Mutating an antibody Fv against phosphopantetheine adenylyltransferase

Target, phosphopantetheine adenylyltransferase from Lactobacillales: MTKKIGIFGGSFDPLTYGHLNLIERSSRLFDQVIVLIAVNTAKQAVFTLEERQQLIQEVTSHLDNVRIDTLTDGLIAHYYQSVQATSLIRGVRSGKDFEYEASIASVNQTQVDHLETVLLLADDKYRYISSSLIKEIAYFGGDVSQMVPENVARALQDKYQTSQNES

Starting Fv: VH: QVQLVQSGAEVKKPGASVKVSCKASGYTLEFTDMHWVRQAPGQGLEWMGYIDPEDGGTKYAQNFQDRVTMTRDTSISTAYMELSRLRSDDTAVYYCARPDDESLFIGFDYWGQGTTVTVSS VL: DIVMSQSPSSLSASVGDRVTITCKSSQSIRKNRRGKNPLAWYQQKPGKSPKLLIYWGSKRESGVPDRFSGSGSGTDFTLTISSLQPEDFATYYCQQYGLSSTFGQGTKLEIK

A model of the two together, with the target as the first chain:
Amino acid sequence: MTKKIGIFGGSFDPLTYGHLNLIERSSRLFDQVIVLIAVNTAKQAVFTLEERQQLIQEVTSHLDNVRIDTLTDGLIAHYYQSVQATSLIRGVRSGKDFEYEASIASVNQTQVDHLETVLLLADDKYRYISSSLIKEIAYFGGDVSQMVPENVARALQDKYQTSQNES
Amino acid sequence: QVQLVQSGAEVKKPGASVKVSCKASGYTLEFTDMHWVRQAPGQGLEWMGYIDPEDGGTKYAQNFQDRVTMTRDTSISTAYMELSRLRSDDTAVYYCARPDDESLFIGFDYWGQGTTVTVSS
Amino acid sequence: DIVMSQSPSSLSASVGDRVTITCKSSQSIRKNRRGKNPLAWYQQKPGKSPKLLIYWGSKRESGVPDRFSGSGSGTDFTLTISSLQPEDFATYYCQQYGLSSTFGQGTKLEIK
């Protein structure tokens, strides 16, 4: 019997209820789910790697088959192979998302033969959420409690309070 | 370091669609919002919207809400803007642009070279 | 939507002059939690892409000469060039940015 290992990748800057919903649903479909934080980007993250790991750990600690890892450089397809994963897990909200994910899946298969991509339909109530929207609302002191877990909401508030002391 | 290279000029008839591409180099697209701005001949800058390349989330300016679609393909570091049901007053230079810093609220310090779209009967 | 109105629409000035361009918003521009105005200024030369000069209402972008300064809050914002240089011939745009974005209509600066 082959252990079913799913990889759910992203920046998680920050983690959202959309992300958490997919992680929880994936934990019921796979023997193990790896939440993979991508860190090799030019974009300066709001949260450090350690902050993102801690925030995700706090809201996934009730799931005994979820672990968190990081990808500091290299391709997700190579990471997939290195951990003997059986699926990449992606969320989709629309037919346009499907077309996009099909393209990415094709590229990943050029790197690793038989790489499988599993698409989960996003829950309707989370389809509007994006990391950029959350950052904008939080930056202006708006309420993000419907979009992110409570620990993430507090962490966002703390980040922008600290920044208020810079001129 | 960061460069945004756009697709070439296009000539279209009224009622057609145009899809402009913007390829990012020096940094991956998947973690940087991409904005689109147009400029009609002799006119000012008009913001069209943005896409978050990681999750595909978009926000469009009200004037374009029913005609514009912004997409991306992070595997080739490329963002796209498609404008449908073209009219002669859509003749413009179309720019992609992005902020440098993730603080979300600085202006656009990287711009593509612009793509001229001419809509004529 | 917030409307940004620039004045003047065009301006003729000589090298060395002090130039002031104003930008008025139809609604008060709220400062963010950092106390910064979400307002930027751009310079655009013919045939070129816009170049960011000022962000947060008053912060100069890296590499921008110190003769450029921004100020203002609420509905009234100003770009000042303290001593106009020949390379400052351009059109200047203000931009408010937040959940959405709007540009002013532009100010064309010509040298006499």

In the starting model, heavy-chain CDR-H2 lay against target Ser11, Arg93 and Ser130 to Ser132, while CDR-H1 reached the target loop around Ala42. The heavy-chain framework rested on the target helix carrying Lys96 and Tyr100. CDR-H3 and the light chain met another target helix at Glu136 and Tyr139. Residues are numbered sequentially along each chain, not by an antibody scheme. All structures and binding effects here came from a prediction model, and none was measured at the bench.

Each candidate was made from the best design so far, called the reference, and compared with it.

1. The first candidate carried heavy-chain Asp55Glu + light-chain Arg33Thr. The aspartate had hydrogen-bonded to target Arg93 and Ser131 and touched Ser130, and the arginine had rested on target Tyr160. Predicted binding was about the same, so the starting design remained the reference. The glutamate added a hydrogen bond to the target Ser131 side chain, and the threonine still met Tyr160. The Fv shifted, making some contacts while losing packing on target Ser132 and Tyr139, so gains and losses may have cancelled.

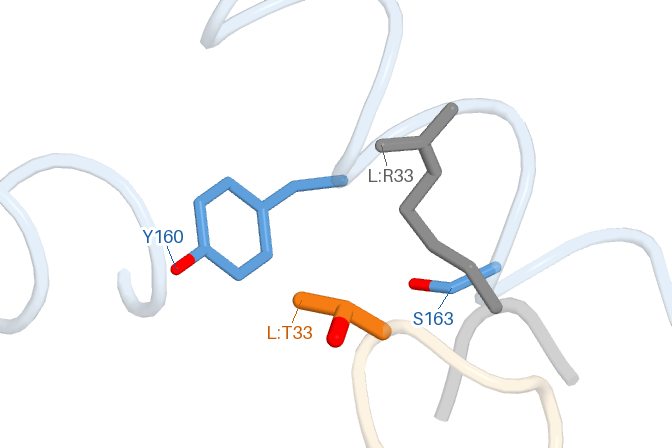
Light-chain Arg33Thr, with the old binder laid onto the new pose, showing the old side chain in gray, the new one in orange, and target Tyr160 and Ser163 in blue. These views use one predicted model apiece and draw its polar contacts as dashes; a bond that most other predictions lack is treated as absent in the text.

2. Heavy-chain Gly56Trp replaced a CDR-H2 glycine that had only brushed target Arg93. Predicted binding was weaker. The Fv could no longer be placed reliably on the target, leaving no new contacts to read. The loop probably needed either the small size of glycine or the backbone angles it allows.

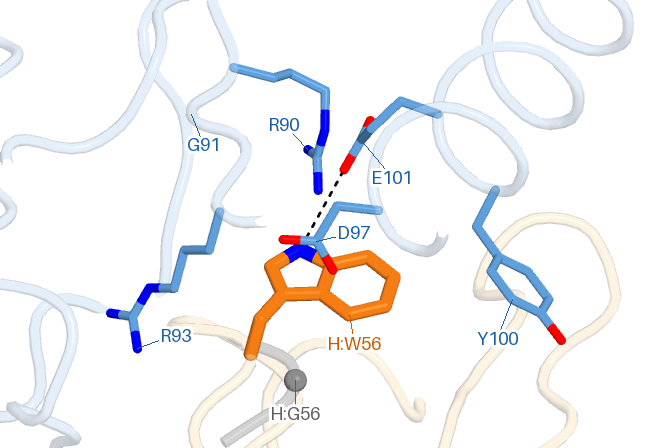
Heavy-chain Gly56Trp among target Arg90, Arg93, Asp97 and Tyr100.

3. Heavy-chain Asp52Gly removed a CDR-H2 side chain that had sat against target Ser132 and hydrogen-bonded to it. The candidate was predicted to bind more weakly, and it had no dependable bound arrangement. A carboxylate is a good acceptor for a serine hydroxyl, so the mutation may have removed an anchor while also loosening the loop.

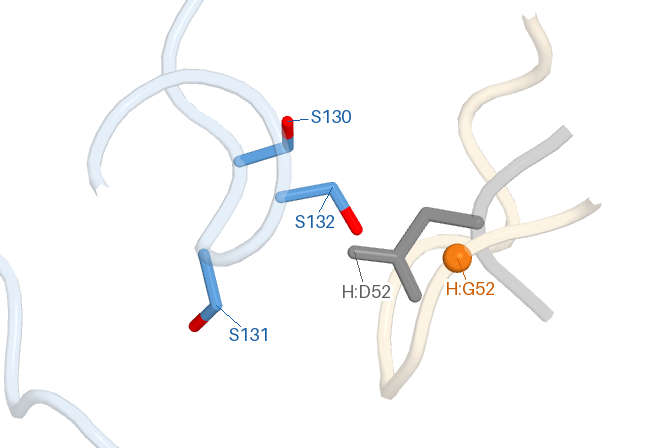
Heavy-chain Asp52Gly beside target Ser130, Ser131 and Ser132.

4. This candidate combined heavy-chain Tyr27Trp + Glu54Trp + Gly56Gln + Leu104Trp. The tyrosine had touched target Ala42, the glutamate had hydrogen-bonded to target Ser11, the glycine had grazed target Arg93, and the leucine had lacked a steady partner. Predicted binding came out weaker, with the position of the Fv uncertain. Added bulk in CDR-H2 was a plausible cause, although the four effects could not be separated.

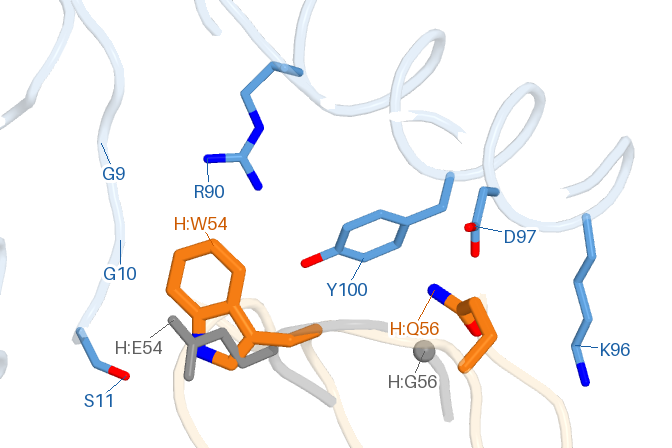
Heavy-chain Glu54Trp + Gly56Gln with target Ser11, Arg90, Asp97 and Tyr100.

5. Heavy-chain Glu54Leu, made alone, replaced the glutamate that had hydrogen-bonded to both the backbone and the side chain of target Ser11. Weaker predicted binding followed, and no trustworthy complex emerged. A leucine side chain can accept neither bond, which suggested that this spot called for a polar group.

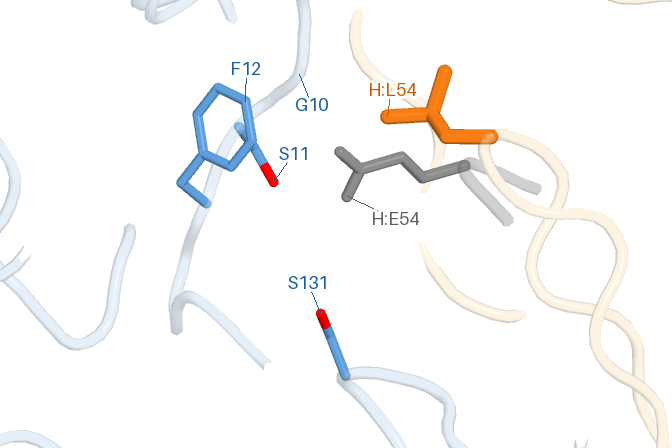
Heavy-chain Glu54Leu near target Gly10, Ser11, Phe12 and Ser131.

6. Heavy-chain Asp52Leu + light-chain Gly98Tyr changed the aspartate bonded to target Ser132 and a CDR-L3 glycine in faint contact with target Glu136 and Phe140. Predicted binding was weaker than for the reference, and the docking was unresolved. Losing the aspartate had been enough to do this in candidate 3, so little could be concluded about the tyrosine.

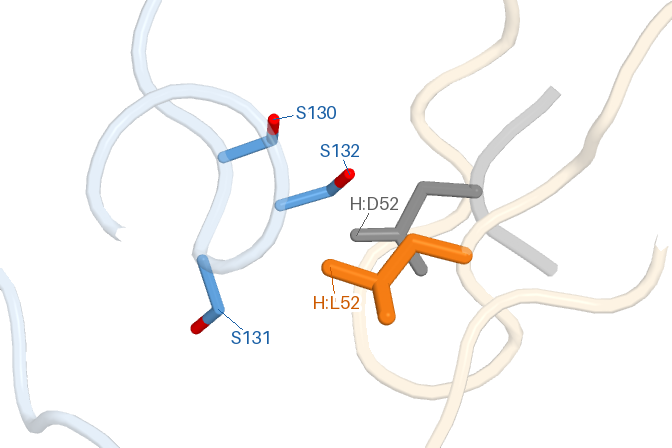
Heavy-chain Asp52Leu next to target Ser130, Ser131 and Ser132.

7. Next came heavy-chain Phe31Gln + light-chain Asn32Met. The CDR-H1 phenylalanine had leaned on target Thr41 and bonded through its backbone to Lys43, while the CDR-L1 asparagine had touched target Tyr139. Predicted binding was stronger, and this candidate became the reference. The glutamine lay against target Ala42 and hydrogen-bonded to its backbone, and the methionine spanned target Tyr139 and Phe140. An amide suits exposed loop backbone and a flexible nonpolar chain suits aromatic rings, so either mutation could have helped.

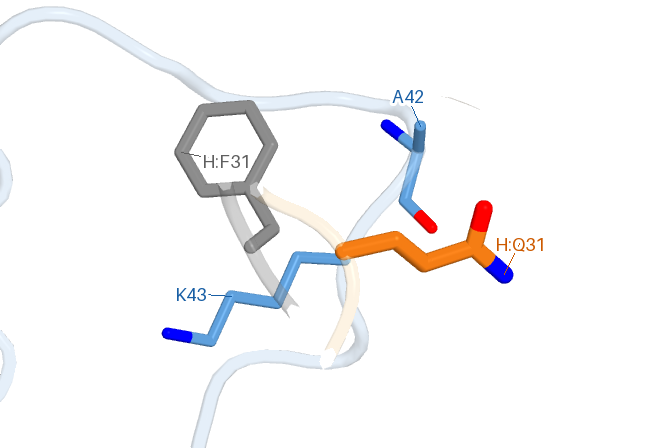
Heavy-chain Phe31Gln with target Ala42 and Lys43, the old binder laid onto the new pose.

8. Heavy-chain Asp33Tyr + light-chain Arg33Pro replaced a CDR-H1 aspartate hydrogen-bonded to target Ser132 and an arginine lying against target Tyr139 and Tyr160. The pair made predicted binding much weaker, with no reliable placement of the Fv. Tyrosine may have crowded the serine, or proline may have distorted CDR-L1.

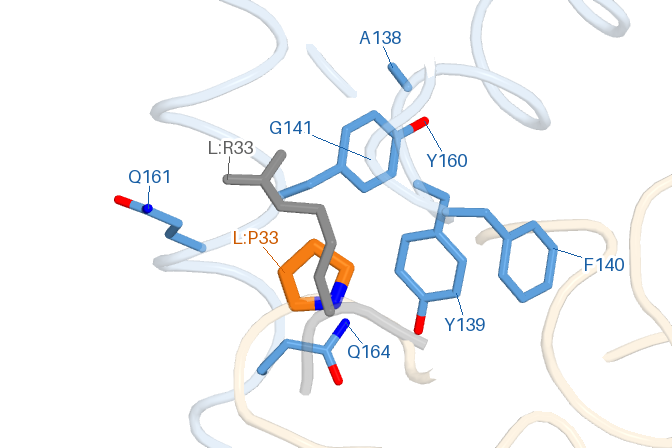
Light-chain Arg33Pro facing target Tyr139, Phe140, Tyr160 and Gln164.

9. The mutations were heavy-chain Thr28Leu + Asp52Tyr + Gly57Glu + light-chain Gly98Val. The aspartate had hydrogen-bonded to target Ser131 and Ser132. The others had made only marginal target contacts: the threonine with Ala42, the heavy-chain glycine with Arg93 and Ser130, and the light-chain glycine with Glu136 and Phe140. Predicted binding was far weaker, and no credible complex formed. Losing the aspartate was again a likely contributor, though the other mutations may have added to the cost.

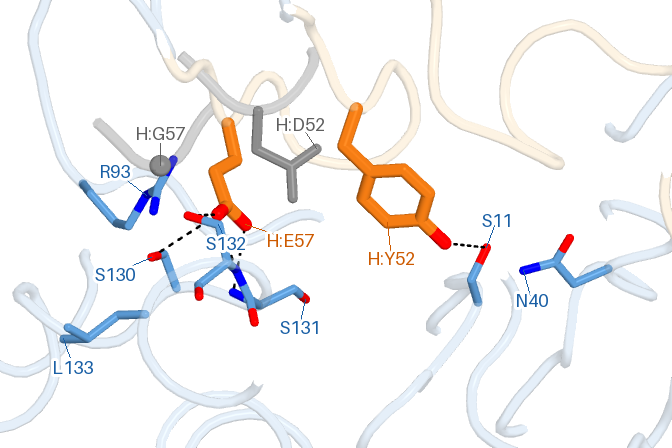
Heavy-chain Asp52Tyr + Gly57Glu with target Arg93, Ser130, Ser131 and Ser132.

10. This candidate paired heavy-chain Asp55Glu + light-chain Arg34Lys. The aspartate had contacted target Arg93, Ser130 and the Ser131 backbone, and the arginine had skimmed target Ser163, Gln164 and Ser167. Stronger predicted binding made it the new reference. The glutamate added hydrogen bonds to the target His19 and Ser131 side chains, while heavy-chain Asp52 lost its bond to that serine. The lysine settled against the target's C-terminal stretch and formed a salt bridge with Glu166. Longer reach and charge pairing were both plausible benefits, but the same glutamate had brought no net gain with a different partner in candidate 1.

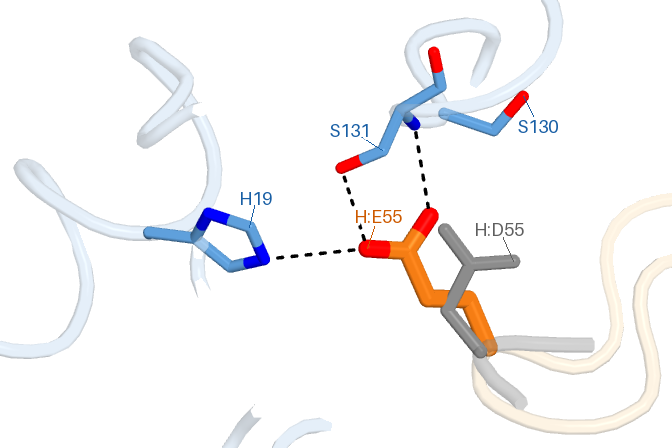
Heavy-chain Asp55Glu with target His19, Ser130 and Ser131.

11. Light-chain Ser100Arg altered a CDR-L3 serine that had scarcely reached target Glu136. Binding was predicted to be much weaker. The arginine also made only glancing contact with that glutamate and formed no salt bridge. The contacts did not explain the loss.

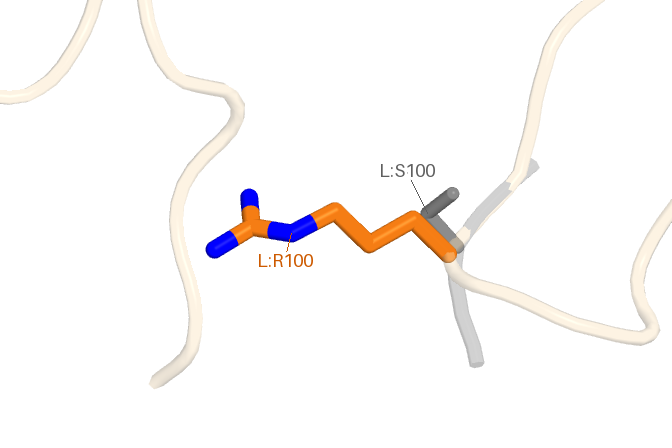
Light-chain Ser100Arg, with no target residue near enough to be drawn.

12. Light-chain Arg33Asn shortened a side chain that had hydrogen-bonded to the target Ala138 backbone and stretched across Tyr139, Tyr160 and Gln164. The result was weaker predicted binding. The asparagine kept only a faint contact with target Tyr139, so in this version of the loop it was probably too short to stand in for arginine.

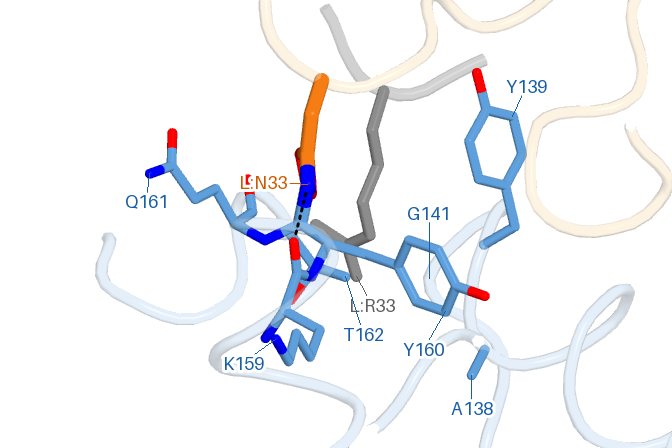
Light-chain Arg33Asn near target Ala138, Tyr139 and Tyr160.

13. Heavy-chain Gly56Ser added a small side chain where the glycine backbone had hydrogen-bonded to target Arg93. Predicted binding became far weaker, and the Fv found no well-defined position. Since even serine was not tolerated, the loop probably relied on a backbone shape or a very close fit available only to glycine.

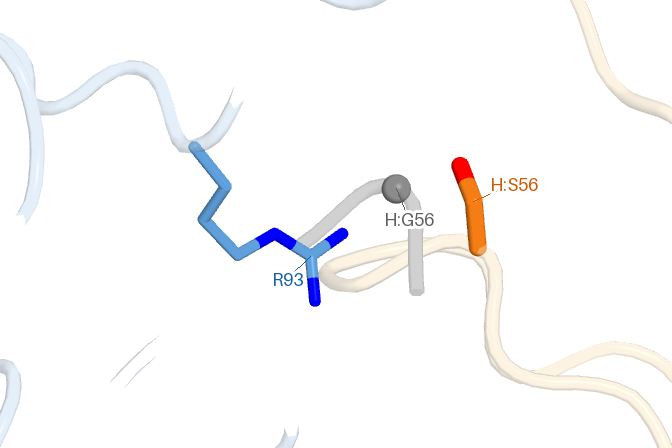
Heavy-chain Gly56Ser beside target Arg93.

14. Heavy-chain Gly57Phe put a ring on the neighbouring CDR-H2 position, which had made slight contact with target Arg93. This candidate was predicted to bind more strongly and became the reference. The phenylalanine lay against target Tyr128 and Ser130, and heavy-chain Glu55 gained packing on that serine too. The ring likely covered surface that glycine had left bare.

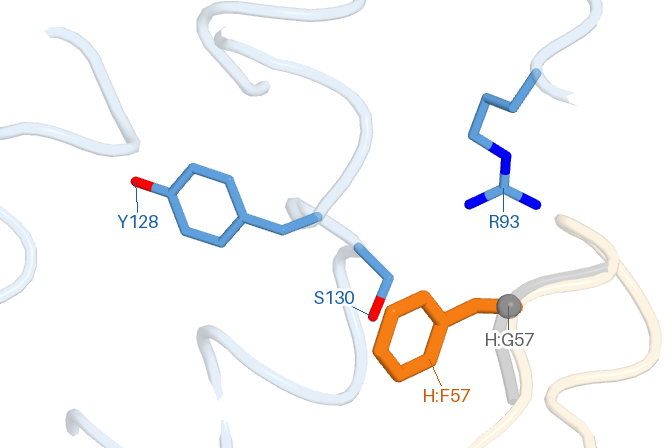
Heavy-chain Gly57Phe with target Arg93, Tyr128 and Ser130.

15. Heavy-chain Tyr50Arg + Gly56Asn + Ser103Val + light-chain Gly98Leu changed residues that had only grazed the target. In order, they had been near its Glu136, its Arg93 and Asp97, its Val46 and Tyr139, and its Glu136 and Phe140. Much weaker predicted binding resulted, without an interpretable complex. Replacing heavy-chain Gly56 could have been sufficient, judging from candidates 2 and 13.

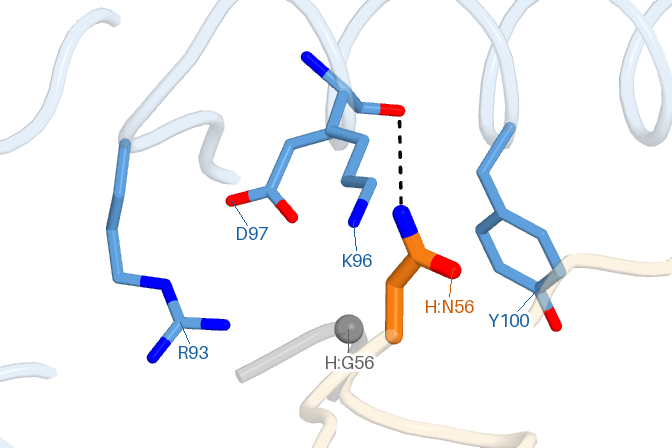
Heavy-chain Gly56Asn among target Arg93, Lys96, Asp97 and Tyr100.

16. This candidate carried heavy-chain Leu104Asp + light-chain Lys31Val + Arg33Asn + Gly98Phe. The arginine had rested on target Tyr160. The leucine had brushed target Tyr139, the lysine Phe140, and the glycine Glu136 and Phe140. Predicted binding was stronger, and all four mutations were kept. The phenylalanine nestled against target Glu136, Ile137 and Phe140, and the aspartate's backbone hydrogen-bonded to target Tyr139. The asparagine bonded to target Gln164 and the Tyr139 backbone, while the valine had no lasting contact. Heavy-chain Glu54 and Glu102 also gained salt bridges to target Lys43 and Lys135, respectively. Filling the space beside the helix may have helped and may have repositioned the asparagine, which had been unfavorable alone, but no single mutation could be credited.

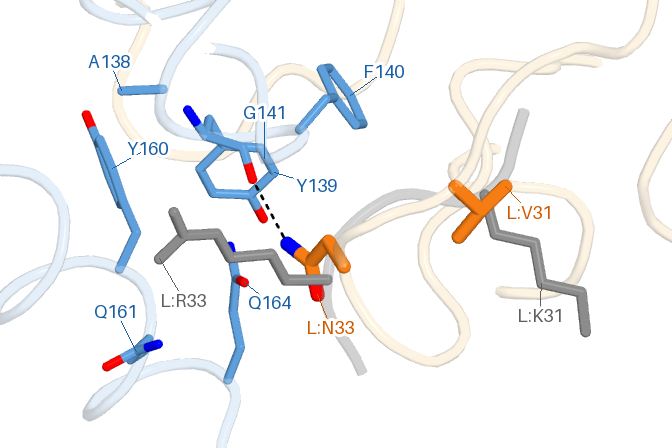
Light-chain Lys31Val + Arg33Asn with target Tyr139, Phe140, Tyr160 and Gln164.

Candidate 16 was the best design overall. Its predicted binding was far stronger than that of the starting Fv, and its interface was modelled with moderate confidence. It carried heavy-chain Phe31Gln + Asp55Glu + Gly57Phe + Leu104Asp and light-chain Lys31Val + Asn32Met + Arg33Asn + Arg34Lys + Gly98Phe.

Final Fv: VH: QVQLVQSGAEVKKPGASVKVSCKASGYTLEQTDMHWVRQAPGQGLEWMGYIDPEEGFTKYAQNFQDRVTMTRDTSISTAYMELSRLRSDDTAVYYCARPDDESDFIGFDYWGQGTTVTVSS VL: DIVMSQSPSSLSASVGDRVTITCKSSQSIRVMNKGKNPLAWYQQKPGKSPKLLIYWGSKRESGVPDRFSGSGSGTDFTLTISSLQPEDFATYYCQQYFLSSTFGQGTKLEIK

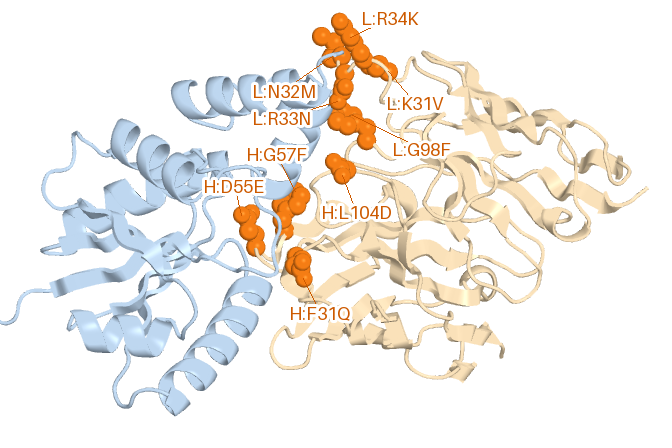
The whole final complex, with the target in pale blue, the Fv in pale orange, and side chains that differ from the start as orange spheres.

The predictions favored an acidic CDR-H2 facing the target's serines, with heavy-chain Asp52, Glu54 and Glu55 bonding to target Ser132, Ser11 and Ser131, respectively. They also favored glycine at heavy-chain position 56 and an aromatic ring at 57 against target Tyr128, the only gain traced to a single mutation. Heavy-chain Gln31 supplied an amide for the target Ala42 backbone, and the unmutated framework held target Lys96 and Tyr100.

Along the target helix from Lys135 to Phe140, the preferred design offered large nonpolar side chains: heavy-chain Phe105 and light-chain Met32, Phe98 and Leu99. Polar partners bordered them, including heavy-chain Glu102 and light-chain Asn33, though the latter was favored only with its accompanying mutations. The changes to avoid, by these predictions, were removing the carboxylates at heavy-chain 52 or 54, adding a side chain at heavy-chain 56, placing arginine at light-chain 100, and combining heavy-chain Asp33Tyr + light-chain Arg33Pro.